Designing a minibinder against a polyketide cyclase/dehydrase

The target is a polyketide cyclase/dehydrase.

Target sequence: MKTIATAQITSDVPAQAFFERWADMATWPEWNTDTEWVRLDGPFRTGATGQLKPKGGPVTRFVVSSLVPGREFTDVSLLLGARLTFQHLVSVDDAGATTVTVRVTLGGPLAFFWNAVLGKGIAQGIDADLARLEAAARAAGVAV

Starting binder sequence: MPSPREAAERKLEFLAEMYREFVRAVREESESGDDGSDVLLEQAEFLARKIAEMVRKVLEEMR

Co-folded model of the target and the binder:
Amino acid sequence: MKTIATAQITSDVPAQAFFERWADMATWPEWNTDTEWVRLDGPFRTGATGQLKPKGGPVTRFVVSSLVPGREFTDVSLLLGARLTFQHLVSVDDAGATTVTVRVTLGGPLAFFWNAVLGKGIAQGIDADLARLEAAARAAGVAV
Amino acid sequence: MPSPREAAERKLEFLAEMYREFVRAVREESESGDDGSDVLLEQAEFLARKIAEMVRKVLEEMR
């Protein structure tokens, strides 16, 4: 497994608001600019499967490999000859400030090939996508 | 320092390695008995297209 991108922000938006945006996977294209659509097969839980269509890439099946409600989840994209893993983490300090971390790793016999065709776009977009996620979480958390 | 010919040969060696691994992955995925063959075909077609683009670029550099 090789890390191809990471991003982190600190925010006054509650951690639960970030997690709720992640759990609503069909809405990811609203803040994740590299995603055309996401389809989750049933509820958001460990072992859940789905399909994702990235812009400029092929339809990809994925699995939610781990999920700790309100804290973290990991999705694994099942690429031909590779696995593309997105780890999502929220943590809260004593003052209530939220730290959001996303780590992207790529592994498998064709990882070098997939990195050559997708890795730059992921790395270039991850900070902006995290900022857009915060905006979406903020809007949902103060919808009154 | 590599000459232009040496650089092109290095790219061809890289392409040969990618193609070998591509064929291996297609074989392994088809042998899994997965009924998601449309996704496999789309991904294989995508990678094959990228290989063809890389070959075209190498040939253009060799002119």

All structures and binding outcomes here come from a model, and none has been measured.

Problem 1. Binder Pro4 has no steady target contact, while Glu29, also in the first helix, rests against target Leu80. What do Pro4Lys and Glu29Met do together?

Solution. Predicted affinity is about the same, so the starting design remains the running best. Lys4 makes no lasting contact, and Met29 still meets Leu80. Binder Glu17 and Glu21 now reach target Phe112, but binder Glu42 and Gln43 lose hydrogen bonds, so gains and losses may cancel.

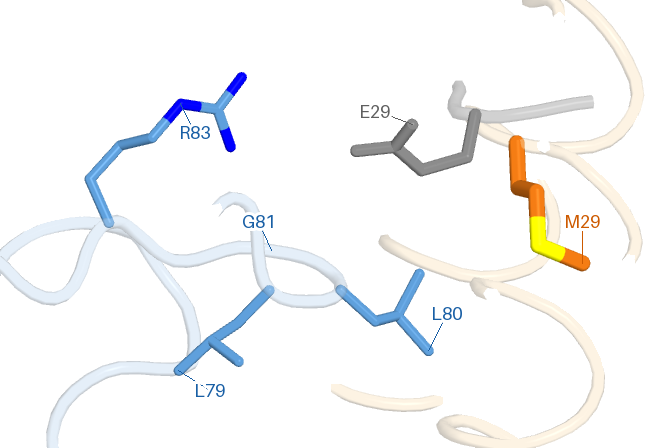
Glu29Met, with the old side chain gray, the new one orange, and target Leu80 and its neighbours blue. The close-ups each come from a single predicted structure, whose polar contacts are dashed; only those that persist from model to model count as bonds in the text.

Problem 2. Binder Phe22 touches target Leu80. Gln43, in the binder's second helix, lies among target Pro58, Leu79 and Trp114, hydrogen bonding to Thr60 and to the backbone of Val59 and Leu80. What follows from Phe22Ile with Gln43Tyr?

Solution. The design is far less likely to bind, by the model, and is dropped. No reliable placement on the target emerges. Tyrosine may be too bulky to reproduce the amide's hydrogen bonds, though the loss of Phe22 could also matter.

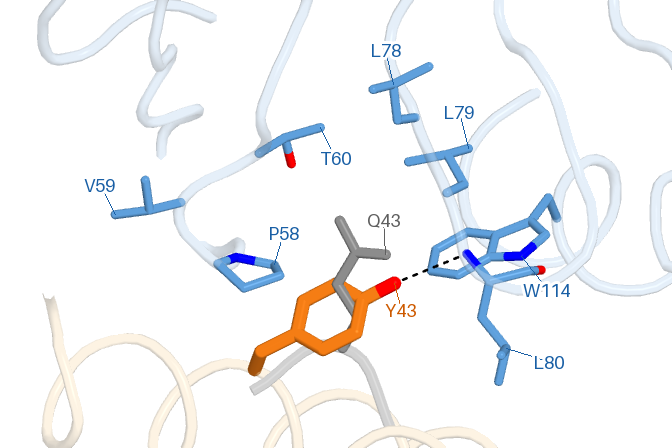
Gln43Tyr beside target Val59, Thr60, Leu80 and Trp114.

Problem 3. In the second helix, binder Leu47 contacts target Leu80, Phe113 and Trp114, and binder Lys50 contacts target Val117. How do Leu47Phe and Lys50Leu fare?

Solution. The predicted effect is neutral, and neither mutation is kept. Phe47 meets target Leu110 and Phe113, while Leu50 covers Phe113 and Val117. Binder Ile51 and Met54 lose touch with Phe113, suggesting that packing is merely redistributed.

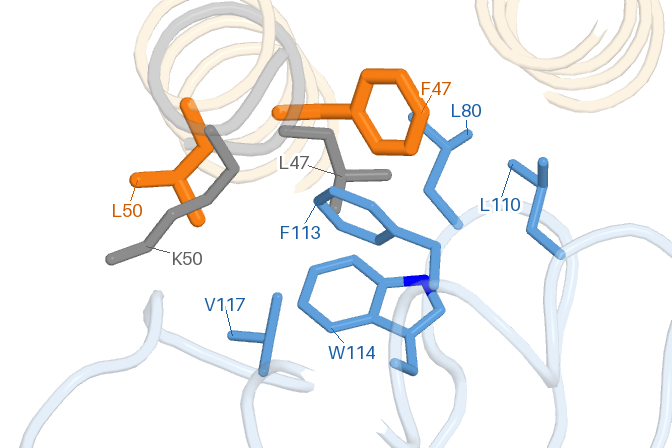
Leu47Phe and Lys50Leu with target Leu110, Phe113 and Val117.

Problem 4. Binder Ala25, in the first helix, sits against target Leu80 and Leu110, and binder Lys50 against target Val117. What is the effect of Ala25Arg with Lys50Pro?

Solution. The pair is predicted to impair binding and is discarded. Arg25 adds target Gly81 to its contacts, and Pro50 still touches Val117. Proline lacks the backbone hydrogen that a helix uses for bonding, so strain in the second helix is a plausible cause, though arginine may contribute.

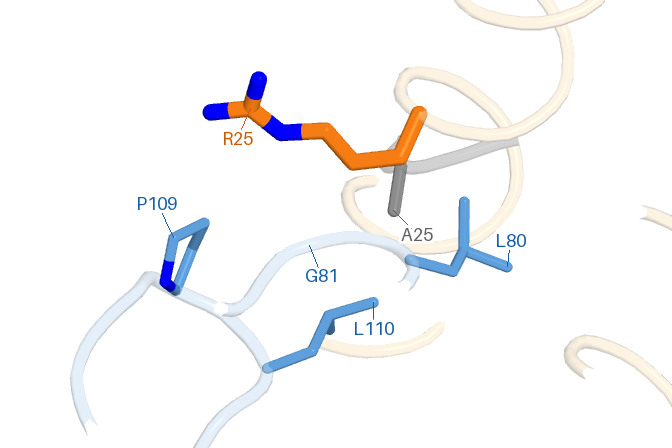
Ala25Arg near target Leu80, Gly81, Pro109 and Leu110.

Problem 5. Binder Gln43 hydrogen bonds to target Val59, Thr60 and Leu80, while binder Leu47 lies on target Leu80, Phe113 and Trp114. What happens with Gln43Phe and Leu47Ile?

Solution. Predicted affinity decreases sharply, and the starting design stays. The model cannot settle on a bound arrangement. A phenylalanine side chain cannot make glutamine's hydrogen bonds, and the resemblance to step 2 suggests that large rings suit position 43 poorly, although neither step changes it alone.

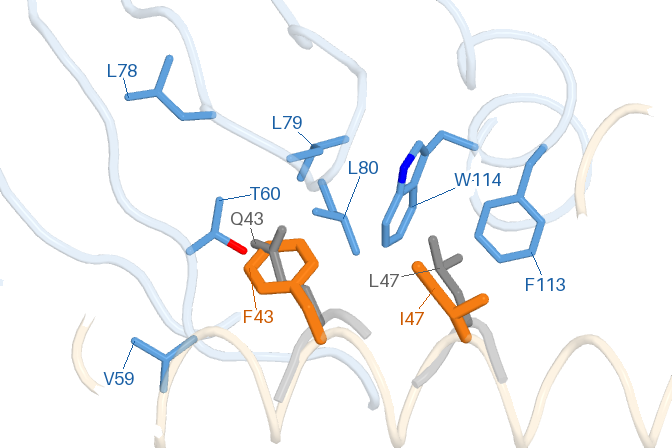
Gln43Phe and Leu47Ile with target Val59, Leu80, Phe113 and Trp114.

Problem 6. Binder Phe22 leans on target Leu80, and Phe46, in the binder's second helix, spans target Gly57, Pro58, Trp114 and Val117. What comes of Phe22His with Phe46Met?

Solution. The modelled interface deteriorates, so both phenylalanines stay. His22 only grazes target Leu80 and Leu110, while Met46 keeps Gly57 and Pro58 but loses Trp114 and Val117. Reduced hydrophobic packing at either position could explain the result.

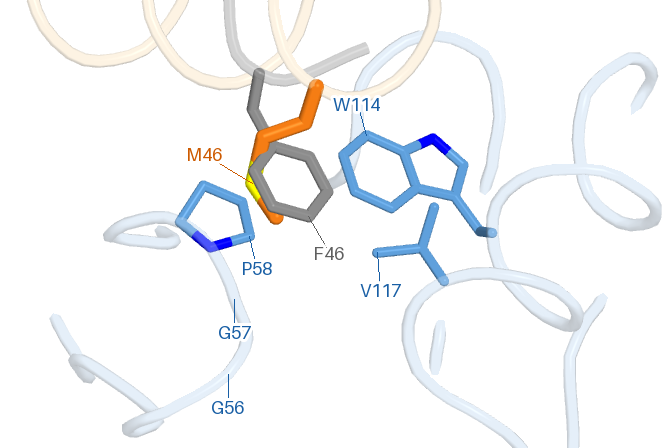
Phe46Met among target Gly57, Pro58, Trp114 and Val117.

Problem 7. Binder Glu29 touches target Leu80, and Ile51, in the binder's second helix, touches target Phe113. How does the design respond to Glu29Met and Ile51Leu?

Solution. Predicted affinity increases, and this becomes the running best. Both new residues keep the old partners, while binder Glu17 and Glu21 gain target Phe112 and binder Phe22 gains target Phe113. Glu29Met brings no net gain in step 1, which hints that leucine helps the helices settle around Phe113, but Ile51Leu is never tested alone.

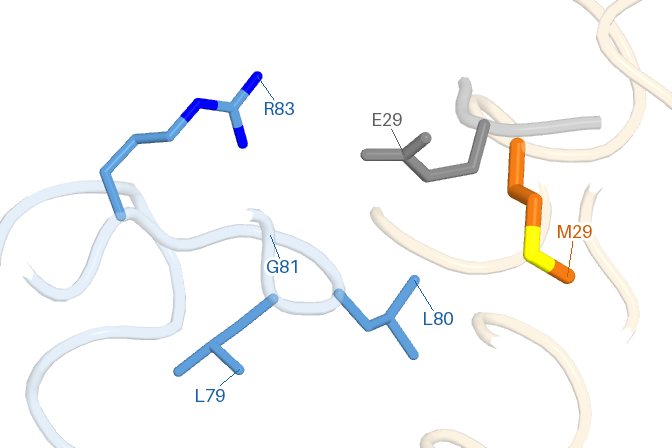
Glu29Met beside target Leu79, Leu80, Gly81 and Arg83.

Problem 8. Binder Phe14, in the first helix, lies against target Phe112, and Gly36, in the binder's connecting loop, just brushes target Arg61. What do Phe14Asn and Gly36Asp change?

Solution. Predicted binding holds roughly level, and the running best stands. Asp36 forms a salt bridge with Arg61, while Asn14 hardly reaches Phe112. The new charge pair may offset the lost aromatic contact.

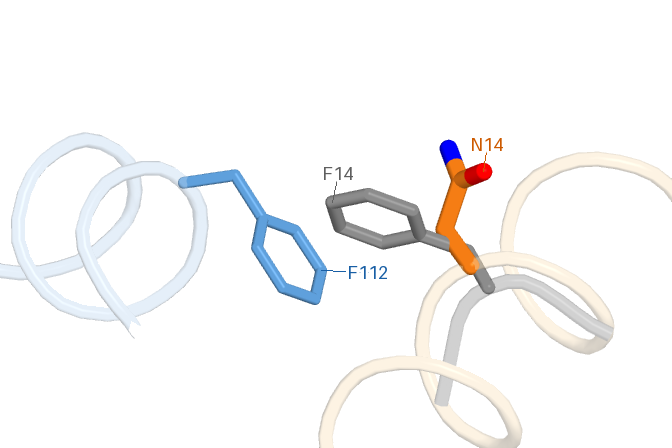
Phe14Asn next to target Phe112.

Problem 9. In the first helix, binder Met18 contacts target Phe112 and Phe113, and binder Glu21 also contacts Phe112. What results from Met18Tyr with Glu21Asp?

Solution. The predicted effect is negative, and the pair is set aside. Tyr18 keeps both partners, but the shorter Asp21 leaves Phe112, as does binder Glu17. Poorer coverage of that ring may be responsible, and either mutation could cause it.

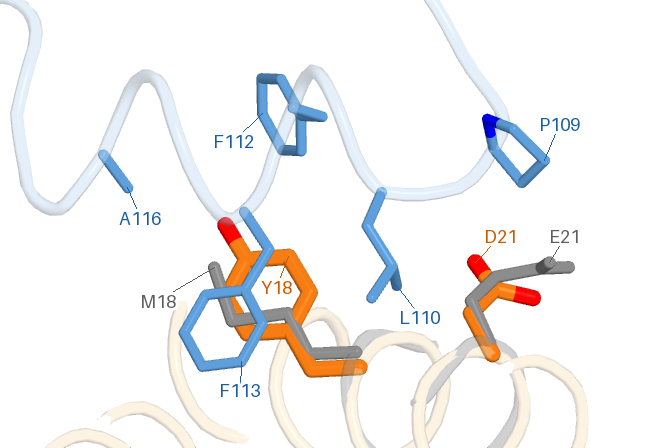
Met18Tyr and Glu21Asp with target Pro109, Leu110, Phe112 and Phe113.

Problem 10. Binder Glu21 rests on target Phe112, and Val39, early in the binder's second helix, on target Val59 and Arg61. Where do Glu21Gln and Val39Gly lead?

Solution. The design is about as likely to bind, by the model, and is not adopted. Gln21 keeps Phe112, suggesting that this contact needs no charge. Gly39 has no stable partner, and binder Gln43 trades its backbone hydrogen bond from target Val59 to Leu78. The contacts do not explain why losing valine costs so little.

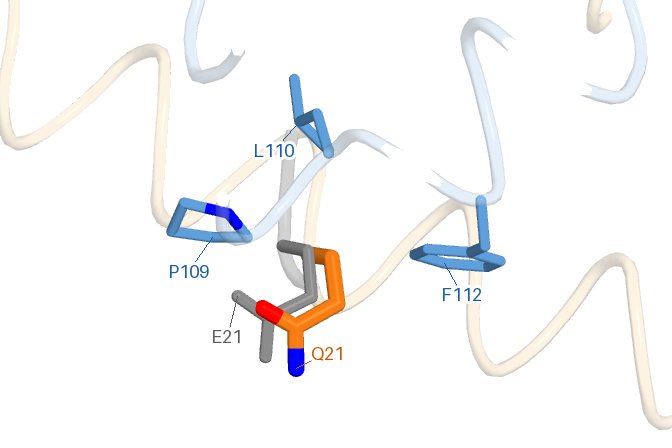
Glu21Gln near target Pro109, Leu110 and Phe112.

Problem 11. Binder Met18 touches target Phe112 and Phe113, and binder Gln43 bonds to the target backbone at Val59 and Leu80. How do Met18Tyr and Gln43His fare?

Solution. They are predicted to impair binding and are not kept. His43 preserves the backbone bonds and adds a bond to target Thr60, while Tyr18 adds target Leu110. However, binder Glu21, Phe22 and Ala25 lose target Phe112, Phe113 and Leu110, respectively. Tyrosine may unsettle the first helix's packing, though histidine cannot be cleared.

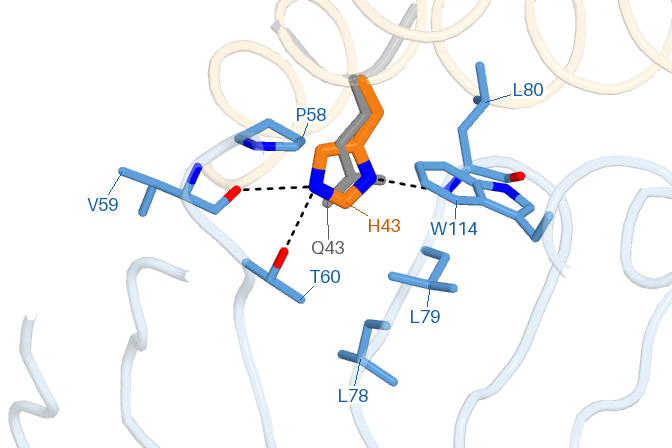
Gln43His among target Val59, Thr60, Leu80 and Trp114.

Problem 12. Binder Phe14 meets target Phe112, and binder Leu51 meets target Phe113. What is the effect of Phe14Tyr with Leu51Gln?

Solution. Predicted affinity decreases, leaving the running best unchanged. Tyr14 adds a hydrogen bond to the backbone of Phe112, but Gln51 scarcely reaches Phe113. Binder Phe22 also loses that ring, and binder Met29 loses target Leu80. A polar residue at 51 may disturb more packing than the new bond repays.

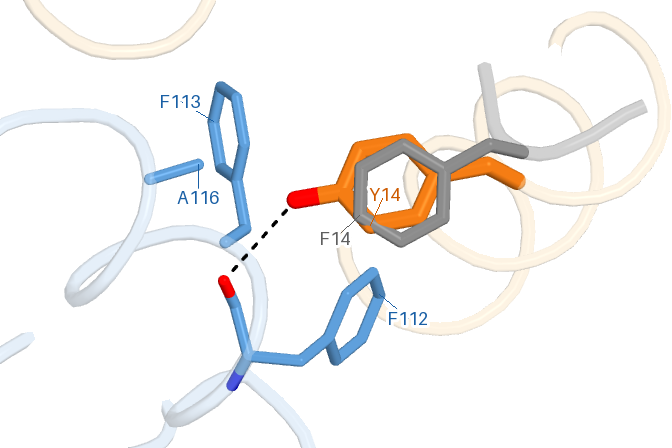
Phe14Tyr beside target Phe112, Phe113 and Ala116.

Problem 13. Met1, at the binder's tip, has no regular target partner, while binder Val39 contacts target Val59 and Arg61. What happens with Met1Gly and Val39Ile?

Solution. The modelled interface improves, and both mutations join the running best. Ile39 retains valine's partners and extends to target Gln51, while Gly1 makes no steady contact. The longer hydrophobic side chain seems the likelier cause, though the two are not tested separately.

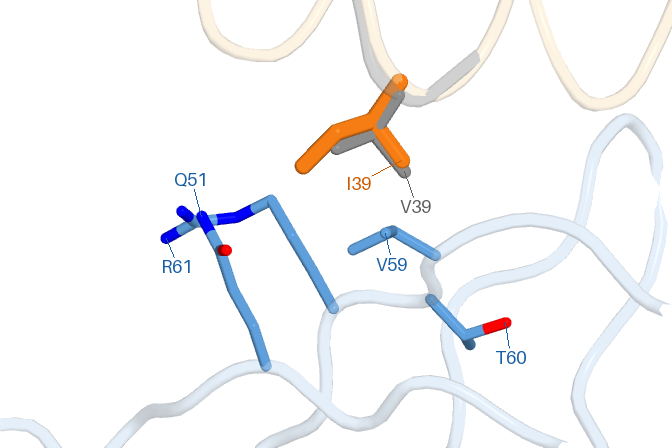
Val39Ile with target Gln51, Val59, Thr60 and Arg61.

Problem 14. In the second helix, binder Leu40 touches target Leu80, and binder Phe46 spans target Gly57, Pro58, Trp114 and Val117. What follows from Leu40Val and Phe46Ile?

Solution. The design is less likely to bind, by the model, and is dropped. Val40 loses Leu80, Ile46 loses Gly57, and binder Glu17, Met18 and Glu21 come away from target Phe112. Both replacements are smaller and branch near the backbone, which probably limits their reach and suits a helix less well.

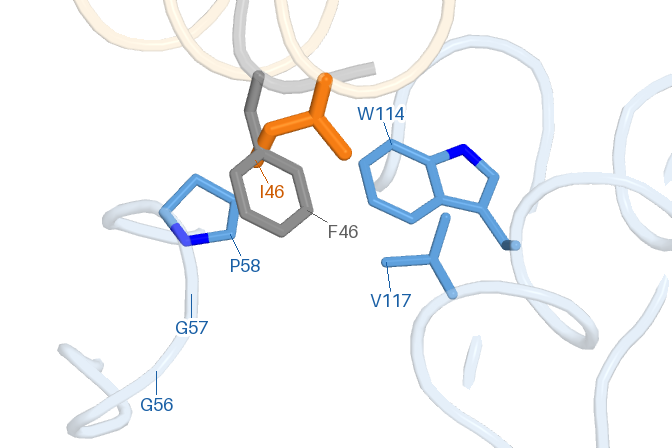
Phe46Ile among target Gly57, Pro58, Trp114 and Val117.

Problem 15. Binder Ala25 contacts target Leu80 and Leu110, and binder Gly36 skims target Arg61. What do Ala25Val and Gly36Asp do together?

Solution. They are predicted to improve binding, giving a new running best. Val25 keeps alanine's partners and adds target Gly81 and Pro109, while Asp36 forms the salt bridge with Arg61. Fuller packing and charge pairing may both help, even though binder Phe22 loses target Leu80 and binder Ile39 loses target Gln51.

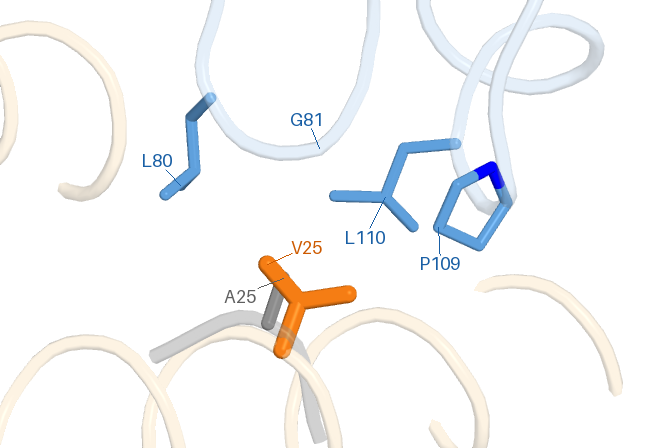
Ala25Val near target Leu80, Gly81, Pro109 and Leu110.

Problem 16. Binder Met18 lies on target Phe112 and Phe113, while Glu42, in the binder's second helix, has only slight contact with target Pro58. What comes of Met18Tyr with Glu42Ala?

Solution. The predicted effect is negative, so neither is carried forward. Ala42 remains marginal, and Tyr18 adds target Ala116, but binder Phe14 and Glu17 lose target Phe112. The rigid ring may displace its neighbours.

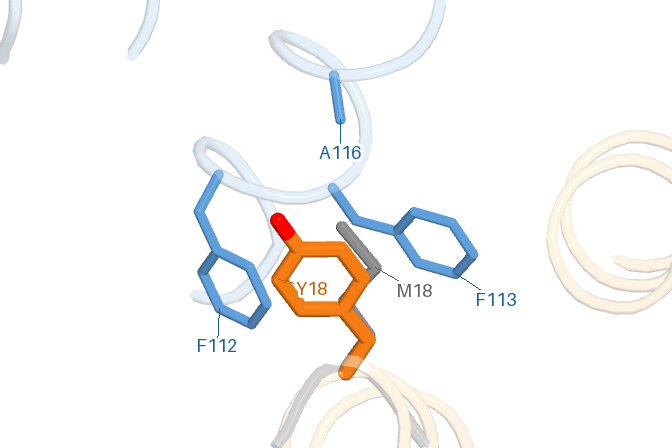
Met18Tyr beside target Phe112, Phe113 and Ala116.

Problem 17. Binder Met18 contacts target Phe112 and Phe113, and Ala52, in the binder's second helix, has no lasting target contact. How do Met18Tyr and Ala52Val fare?

Solution. The modelled interface deteriorates, and the running best stays. Val52 gains no partner, while Tyr18 again reaches target Ala116 as binder Phe14 loses target Phe112. Every pairing with Met18Tyr lowers predicted affinity, suggesting that flexible methionine fits here better.

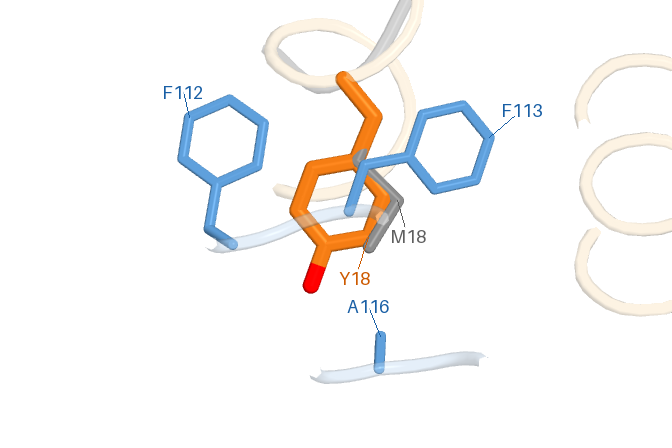
Met18Tyr with target Phe112, Phe113 and Ala116.

The overall best is the design from step 15, which carries Met1Gly, Ala25Val, Glu29Met, Gly36Asp, Val39Ile and Ile51Leu. By the model, it is far more likely to bind than the start, and its interface is predicted with confidence.

Final binder sequence: GPSPREAAERKLEFLAEMYREFVRVVREMSESGDDDSDILLEQAEFLARKLAEMVRKVLEEMR

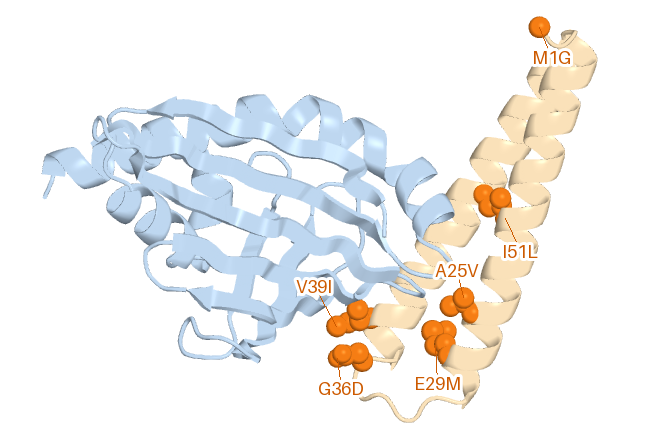
The final complex, with the target pale blue, the binder pale orange and the mutated side chains as orange spheres.

The predictions favor a binder that covers the target's hydrophobic patch at Phe112 and Phe113, using an aromatic ring at binder positions 14 and 22, methionine at 18, and a side chain as long as glutamate at 21. Leucine suits binder positions 47 and 51, although Leu51 has no steady target contact in the final model. Binder Val25, Met29 and Leu40 surround target Leu80, while binder Phe46 bridges target Pro58 and Trp114. On the polar side, the predictions favor binder Gln43 for bonding to the target backbone and binder Asp36 for pairing with target Arg61, with binder Ile39 nearby on target Val59.

Since mutations come in pairs, the cautions are inferences. The predictions disfavor large rings at binder position 43 most strongly, followed by tyrosine at 18, smaller side chains at 40 or 46, proline at 50 and a polar residue at 51. An added contact appears to be worth little if neighbouring residues lose their hold on the target.